The target is a rhodanese domain-containing protein from Dyadobacter, possibly just one domain of it.

Target sequence: MENKLFGYMFLCSIALLTTGFTDHTILGNWACQQDNNTGKADSISVKNLKSLLSTGSDLQIIDVRLKKDLDKTQVIPTARWQDPGLVDQWAKSLDKSKPVVVYCVHGHQVSRQVVDRLRQSGFSAQRLEGGIQAWKDQKGAITILKE

Starting minibinder: QEYYEYYDDDNGYYYVRYYNNDGGYYQIYYQGDYFTYYDDDNYYYRDLNGYFYRYEYKKDKEYRLSIEEVEEMFEKLKELFPEVDIEEVKKKLL

Predicted complex (target, then binder):
């Protein structure tokens, strides 16, 4: 009768019998981990993106850094910049049959929101974990943004 | 010197962007139940469940907005975007 998630269930259960054995992380992780439209996770690691690029995989890489954070001399190879507030407009030019990888500075909410909207529109989209900062920290290739 | 861009199309979406004197800008976008607003400091959005969030860049923190904070956000947006019918946007989203 103890260990029934009482501390955790203090927020979520009618029987708050145990304290602290489970926390919001378990429910939060469960709710956040399964948000993809093709069975893929909603994020991709720097290591995996490097592997995909090195094998010549057919990717659509989109830089969605805010204008104030955009450094046009340092982008991930093949990336195009697109405004993160205008996803519906530029998504019309994307190929739904090809994977999309989205990145911002640190891989947080801007790129997550963009990916969420792309997935609602039927794209196979992932965000780069840690954004371009993690990419650079792990020695990812950098190029100049093609206009 | 401030100026703006906007776009409207037959699918019922709309955006307005105002440029700040320092080259930054702030922008609202909405279509149906999809909404974003951002400026140099914060990114606001509505999720799939209808909750509103503010992401604060400097702190790298996201906050789910209370209903009072959502009302406050929309009141601020009325001042920022005088050409947008913010009350109509708010009614559609809340």
């Amino acid at each position: 009768m103890e260990n029934k998630l009482f501390g955790y269930m203090f927020l979520c259960s009618i029987a708050l019998l145990t304290t602290g054995f489970t926390d919001h992380t378990i429910l939060g992780n469960w709710a956040c981990q399964q948000d993809n439209n093709t069975g893929k996770a909603d994020s991709i690691s720097v290591k995996n993106l490097k592997s995909l690029l090195s094998t010549g995989s057919d990717l659509q890489i989109i830089d969605v850094r805010l204008k104030k954070d955009l450094d046009k001399t340092q982008v991930i190879p093949t990336a195009r910049w697109q405004d993160p507030g205008l996803v519906d407009q530029w998504a019309k030019s994307l190929d739904k049959s090809k994977p999309v990888v989205v990145y911002c500075v640190h891989g947080h909410q801007v790129s997550r929101q963009v990916v969420d909207r792309l997935r609602q529109s039927g794209f196979s989209a992932q965000r780069l974990e840690g954004g371009i900062q993690a990419w650079k920290d792990q020695k990812g290739a950098i190029t100049i943004l093609k206009e | 010197q401030e100026y703006y861009e906007y776009y409207d199309d037959d699918n019922g979406y709309y955006y307005v962007r105002y440029y700040n004197n320092d080259g930054g800008y702030y922008q609202i976008y909405y279509q149906g139940d999809y909404f974003t607003y951002y400026d140099d400091d914060n990114y606001y959005y509505r999720d799939l469940n209808g909750y509103f969030y503010r992401y604060e860049y400097k702190k790298d923190k996201e906050y789910r907005l209370s209903i009072e904070e959502v009302e406050e956000m929309f009141e601020k947006l009325k001042e920022l975007f005088p050409e947008v019918d913010i009350e109509e946007v708010k009614k559609k989203l809340l």

All structures and binding effects described here are computed, not measured.

## Round 1: positions 29 and 34

With phenylalanine in place of Tyr29 and arginine in place of Tyr34, the binder is predicted to lose affinity relative to the starting design, our first reference. The original tyrosines pack against target Leu86 and Arg117, respectively, whereas the variant cannot be placed reliably. Arg34 might repel the target's arginine, but neither substitution is tested alone.

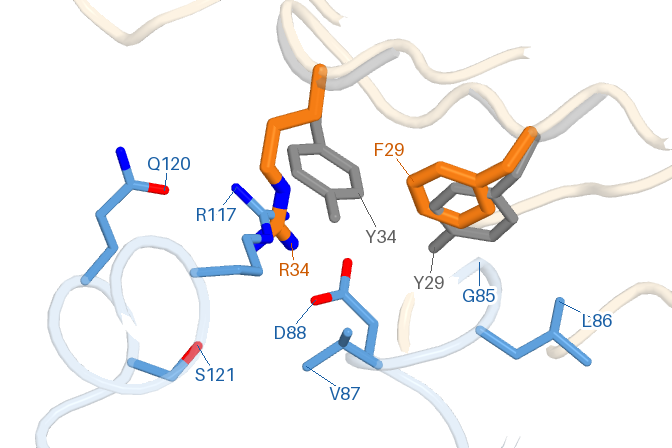
Phe29 and Arg34 near target Leu86 and Arg117, with old side chains gray, new ones orange and target residues blue. Here and below, any dashes link polar atoms that lie close in one sampled model; the description keeps to bonds found in a majority of the models.

## Round 2: position 48

Methionine in place of Leu48 gives a stronger predicted binder. Both loop residues pack against target Gln120, although the binder's pose shifts. Methionine's longer, unbranched side chain may settle more easily against this helix. The variant becomes the reference.

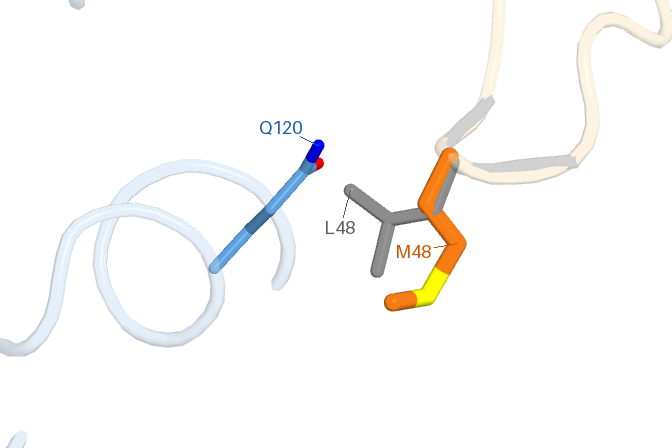
Methionine in place of Leu48, beside target Gln120.

## Round 3: positions 45 and 58

With methionine in place of Tyr45 and tyrosine in place of Lys58, predicted affinity falls. In the reference, Tyr45 rests on target Gln113, while Lys58 has no lasting contact. The variant's position is uncertain, and the two effects cannot be separated here.

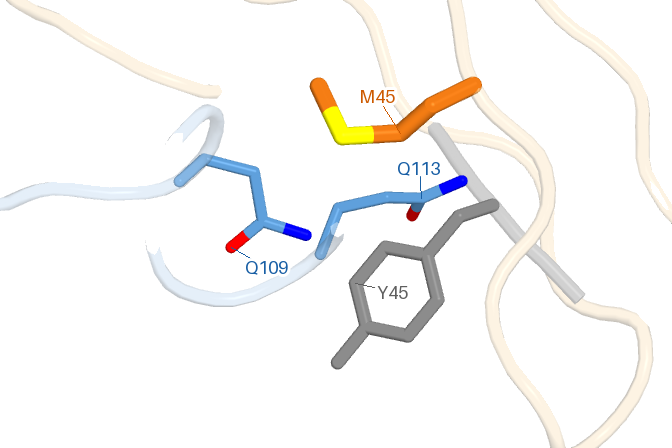
Methionine in place of Tyr45, near target Gln109 and Gln113.

## Round 4: position 58

Tyrosine in place of Lys58, by itself, is likely detrimental to binding. No dependable pose emerges. Since this loop lysine has no steady partner on the target, the contacts do not explain the loss.

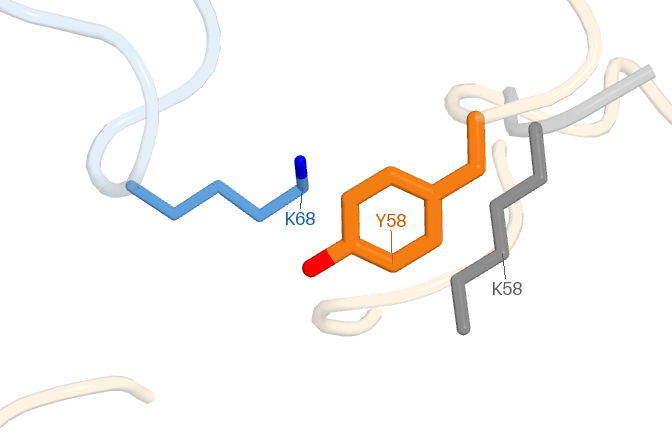
Tyrosine in place of Lys58, near target Lys68.

## Round 5: positions 44 and 54

Leucine in place of Tyr44, together with histidine in place of Arg54, is judged strongly detrimental in the prediction. Neither original residue touches the target consistently, and the variant finds no clear binding position. Both lie in strands, so an effect on the binder's own sheet is possible.

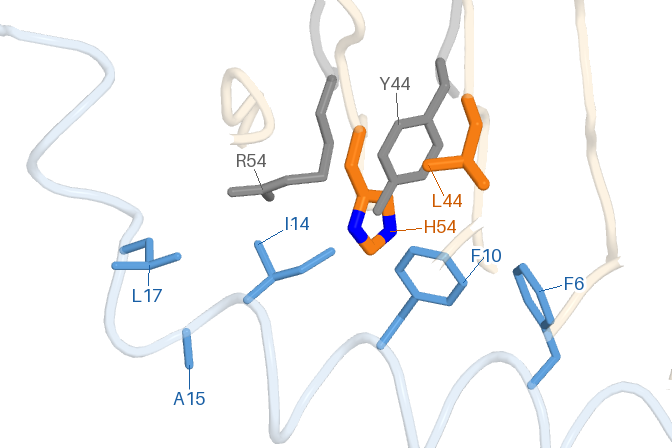
Leu44 and His54, shown with target Phe6, Phe10, Ile14, Ala15 and Leu17.

## Round 6: positions 20 and 31

Once aspartate is in place of Asn20 and phenylalanine in place of Gln31, affinity is expected to be much lower. Asn20 has no stable contact, and Gln31 only grazes target Asp88, Gln89 and Lys92. A hydrophobic ring may suit that polar patch poorly, but the variant's pose is unresolved and either substitution could be responsible.

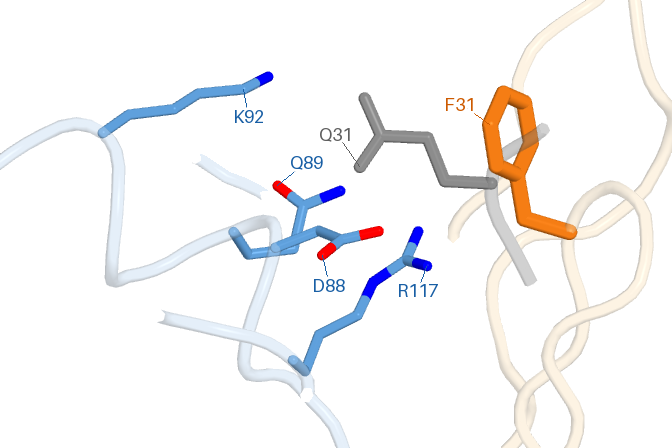
Phenylalanine in place of Gln31, near target Asp88, Gln89, Lys92 and Arg117.

## Round 7: position 45

The variant with only methionine in place of Tyr45 is predicted to lose affinity. It gives up the ring that lies against target Gln113 and adopts no convincing pose. With the surrounding residues unchanged, methionine apparently cannot stand in for that broad surface.

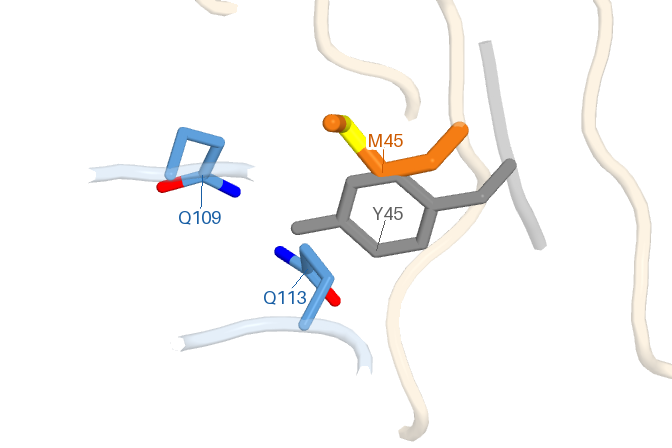
Methionine in place of Tyr45, beside target Gln109 and Gln113.

## Round 8: positions 39 and 69

Tryptophan in place of Asp39 and histidine in place of Glu69 give a far weaker predicted binder. Neither the loop aspartate nor the helical glutamate engages the target steadily, and the modelled complex becomes unreliable. Two negative charges are removed, but the contacts offer no explanation.

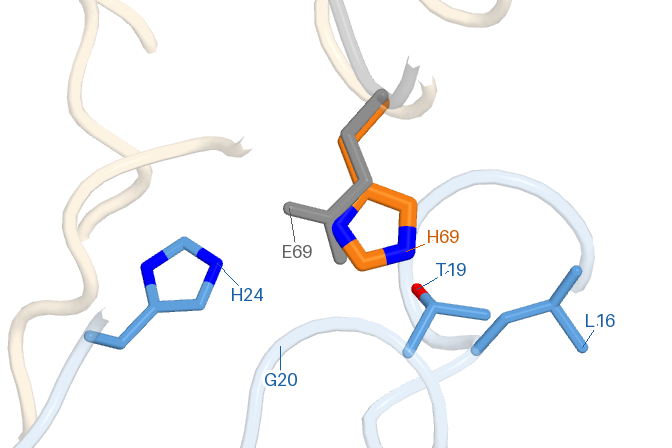
Histidine in place of Glu69, shown with target Leu16, Thr19, Gly20 and His24.

## Round 9: positions 45 and 55

With methionine in place of Tyr45 and isoleucine in place of Tyr55, predicted affinity rises sharply. Tyr55 packs on target Gln109 and Val110 in the reference, whereas Ile55 meets target Leu66, a good hydrophobic match. Met45 now covers target Gln109 and Val110 as well as Gln113.

The pose shifts. Binder Tyr29 gains packing and a hydrogen bond with target Asp88, and binder Gln31 hydrogen-bonds to target Arg117. The binder gives up the Arg17 salt bridge to target Asp83, along with packing of Tyr13 on target Gln89 and Tyr25 on target Lys67.

Met45 alone was unfavorable, so removing the bulky Tyr55 may give it room. Ile55 is not tested alone, however, and its own share is unknown. Both substitutions enter the reference, joining Met48.

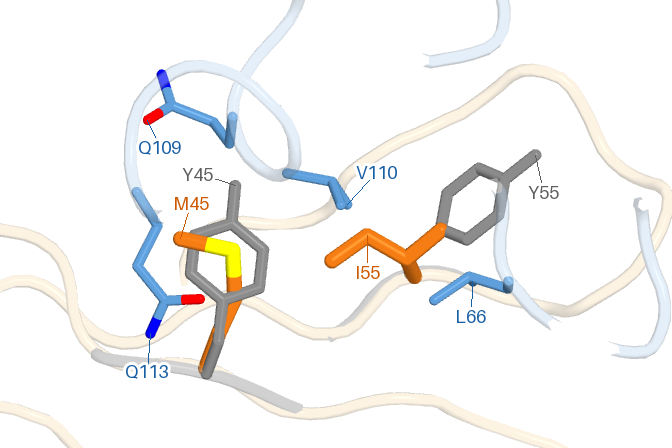
Met45 and Ile55 among target Leu66, Gln109, Val110 and Gln113.

## Round 10: position 27

Alanine in place of Gln27 is likely very detrimental to binding. The glutamine packs against target Leu86, and without it the binder has no well-defined placement. A methyl group is probably too short to cover the leucine.

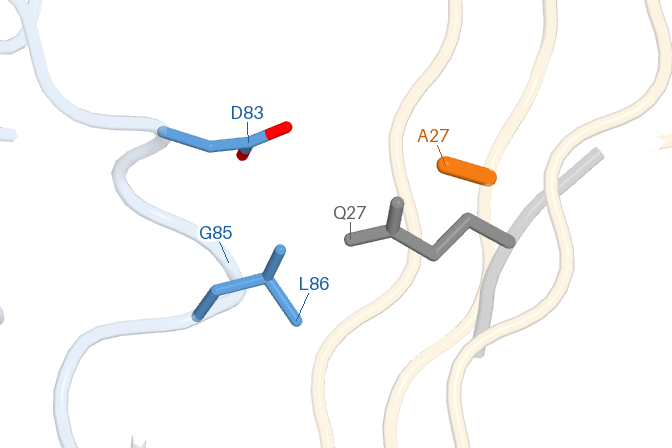
Alanine in place of Gln27, near target Asp83, Gly85 and Leu86.

## Round 11: positions 17 and 43

For lysine in place of Arg17 and glutamine in place of Tyr43, the computed verdict is strongly unfavorable. Arg17 no longer has a steady partner, but Tyr43 packs on target Leu66, Gly85 and Val110 and hydrogen-bonds to the backbone of target Pro84 and Gly85. The variant cannot be positioned with confidence. Losing the tyrosine is the likelier cause, though it is not isolated.

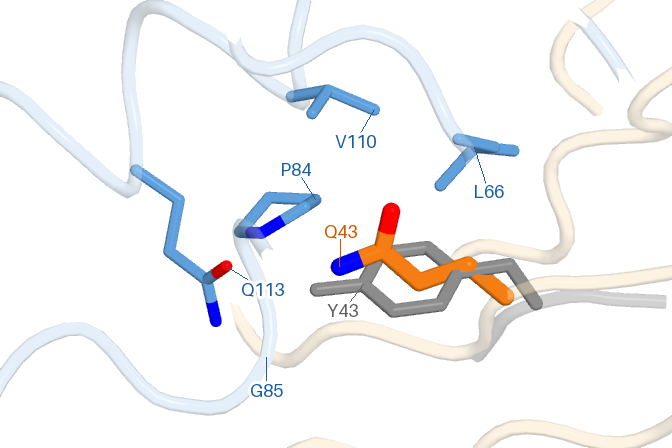
Glutamine in place of Tyr43, near target Leu66, Pro84, Gly85 and Val110.

## Round 12: positions 31 and 48

Once aspartate is in place of Gln31 and leucine in place of Met48, affinity should be much lower, according to the prediction. Gln31 hydrogen-bonds to target Arg117 through side chain and backbone, and Met48 now rests on target Asp116. Aspartate could in principle pair with the arginine, yet no trustworthy pose results. Its shorter reach and the reversal of round 2 may both matter.

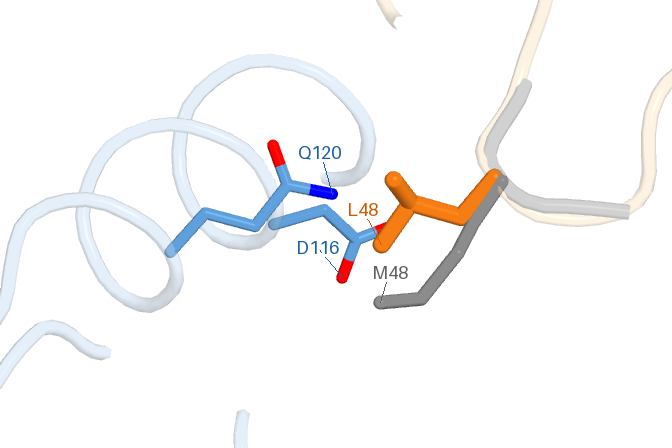
Leucine in place of Met48, near target Asp116 and Gln120.

## Round 13: positions 40 and 62

The variant with glycine in place of Asp40 and glutamine in place of Glu62 is expected to lose much affinity. Gly40 keeps the backbone hydrogen bond to target Lys68, while Gln62 retains target Gln109 but loses target His108. As the pose shifts, binder Gln31, Tyr34 and Tyr38 lose hydrogen bonds to target Arg117, Pro84 and Asp83, respectively. Salt bridges from binder Arg17 to target Asp83 and binder Asp41 to target Lys68 appear, but evidently do not compensate.

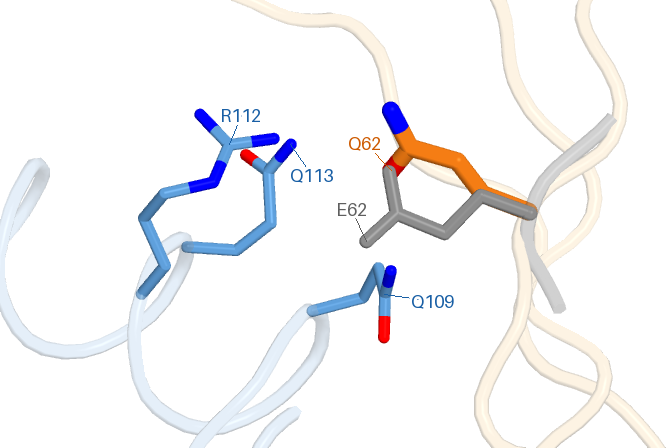
Glutamine in place of Glu62, near target Gln109, Arg112 and Gln113.

## Round 14: position 43

Phenylalanine in place of Tyr43 makes a much weaker predicted binder. The ring packs on target Pro84 and Gly85 but, lacking a hydroxyl, no longer hydrogen-bonds to their backbone, and it leaves target Leu66 and Val110. Binder Gln31 and Tyr34 also lose hydrogen bonds, although binder Arg17 and Tyr13 regain target Asp83 and Gln89. The hydroxyl thus seems to anchor the wider interface.

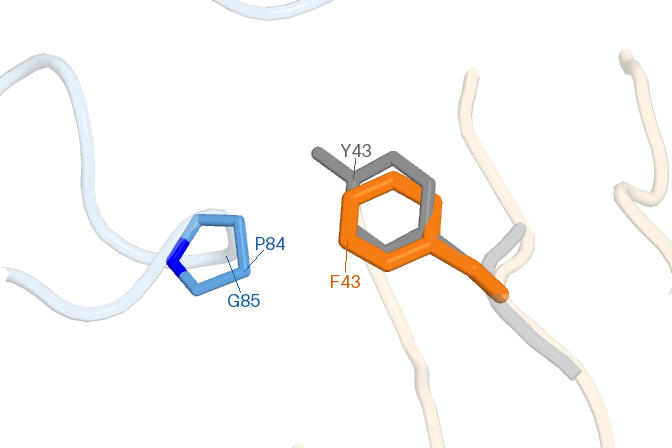
Phenylalanine in place of Tyr43, beside target Pro84 and Gly85.

## Round 15: position 29

With serine in place of Tyr29, predicted affinity falls. Tyrosine packs on target Leu86 and Asp88 and hydrogen-bonds to the latter, whereas serine bonds to the backbone of target Gly85. Binder Thr36 and Tyr43 lose interactions with that glycine, despite gains by binder Tyr7 and Tyr13 elsewhere. A hydroxyl without the ring's reach appears insufficient.

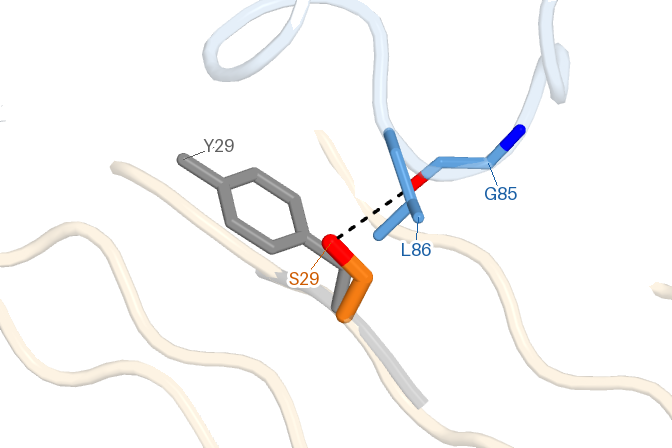
Serine in place of Tyr29, beside target Gly85 and Leu86.

## What the target favors

The best design comes from round 9. It carries Met45, Met48 and Ile55 and is predicted to bind far better than the start.

Final sequence: QEYYEYYDDDNGYYYVRYYNNDGGYYQIYYQGDYFTYYDDDNYYMRDMNGYFYRIEYKKDKEYRLSIEEVEEMFEKLKELFPEVDIEEVKKKLL

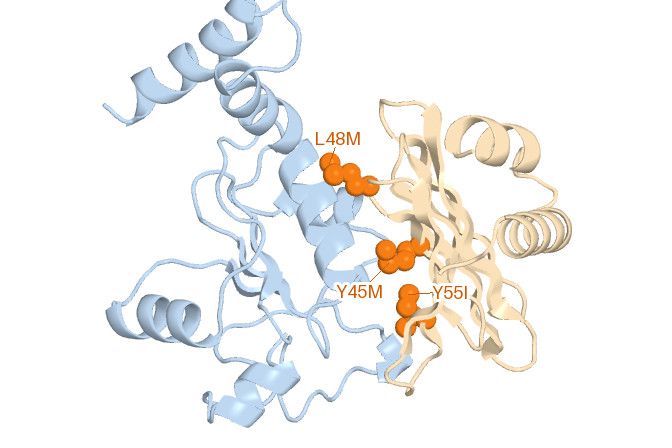
The final complex, with the target pale blue, the binder pale orange and side chains that differ from the start as orange spheres.

The predictions favor a sheet that combines packing with hydrogen bonds to the exposed backbone of target Pro84 through Val87. Binder Tyr34, Thr36 and Tyr43 supply these bonds, and position 43 needs the hydroxyl as well as the ring. Around target Leu86, the favored side chains have reach, as in binder Gln27 and Tyr29. Binder Gln31 and Asp33 provide polar partners for target Arg117.

Across target Leu66, Gln109, Val110 and Gln113, the predictions prefer the nonaromatic, hydrophobic pair of binder Met45 and Ile55, with Met48 against target Asp116. They disfavor introducing Met45 while Tyr55 remains, shrinking positions 27 or 29, and assuming that residues without target contacts are free to change. Restoring the Arg17 salt bridge to target Asp83 is no assurance of progress, since it returns only in weaker predicted binders that lose other hydrogen bonds.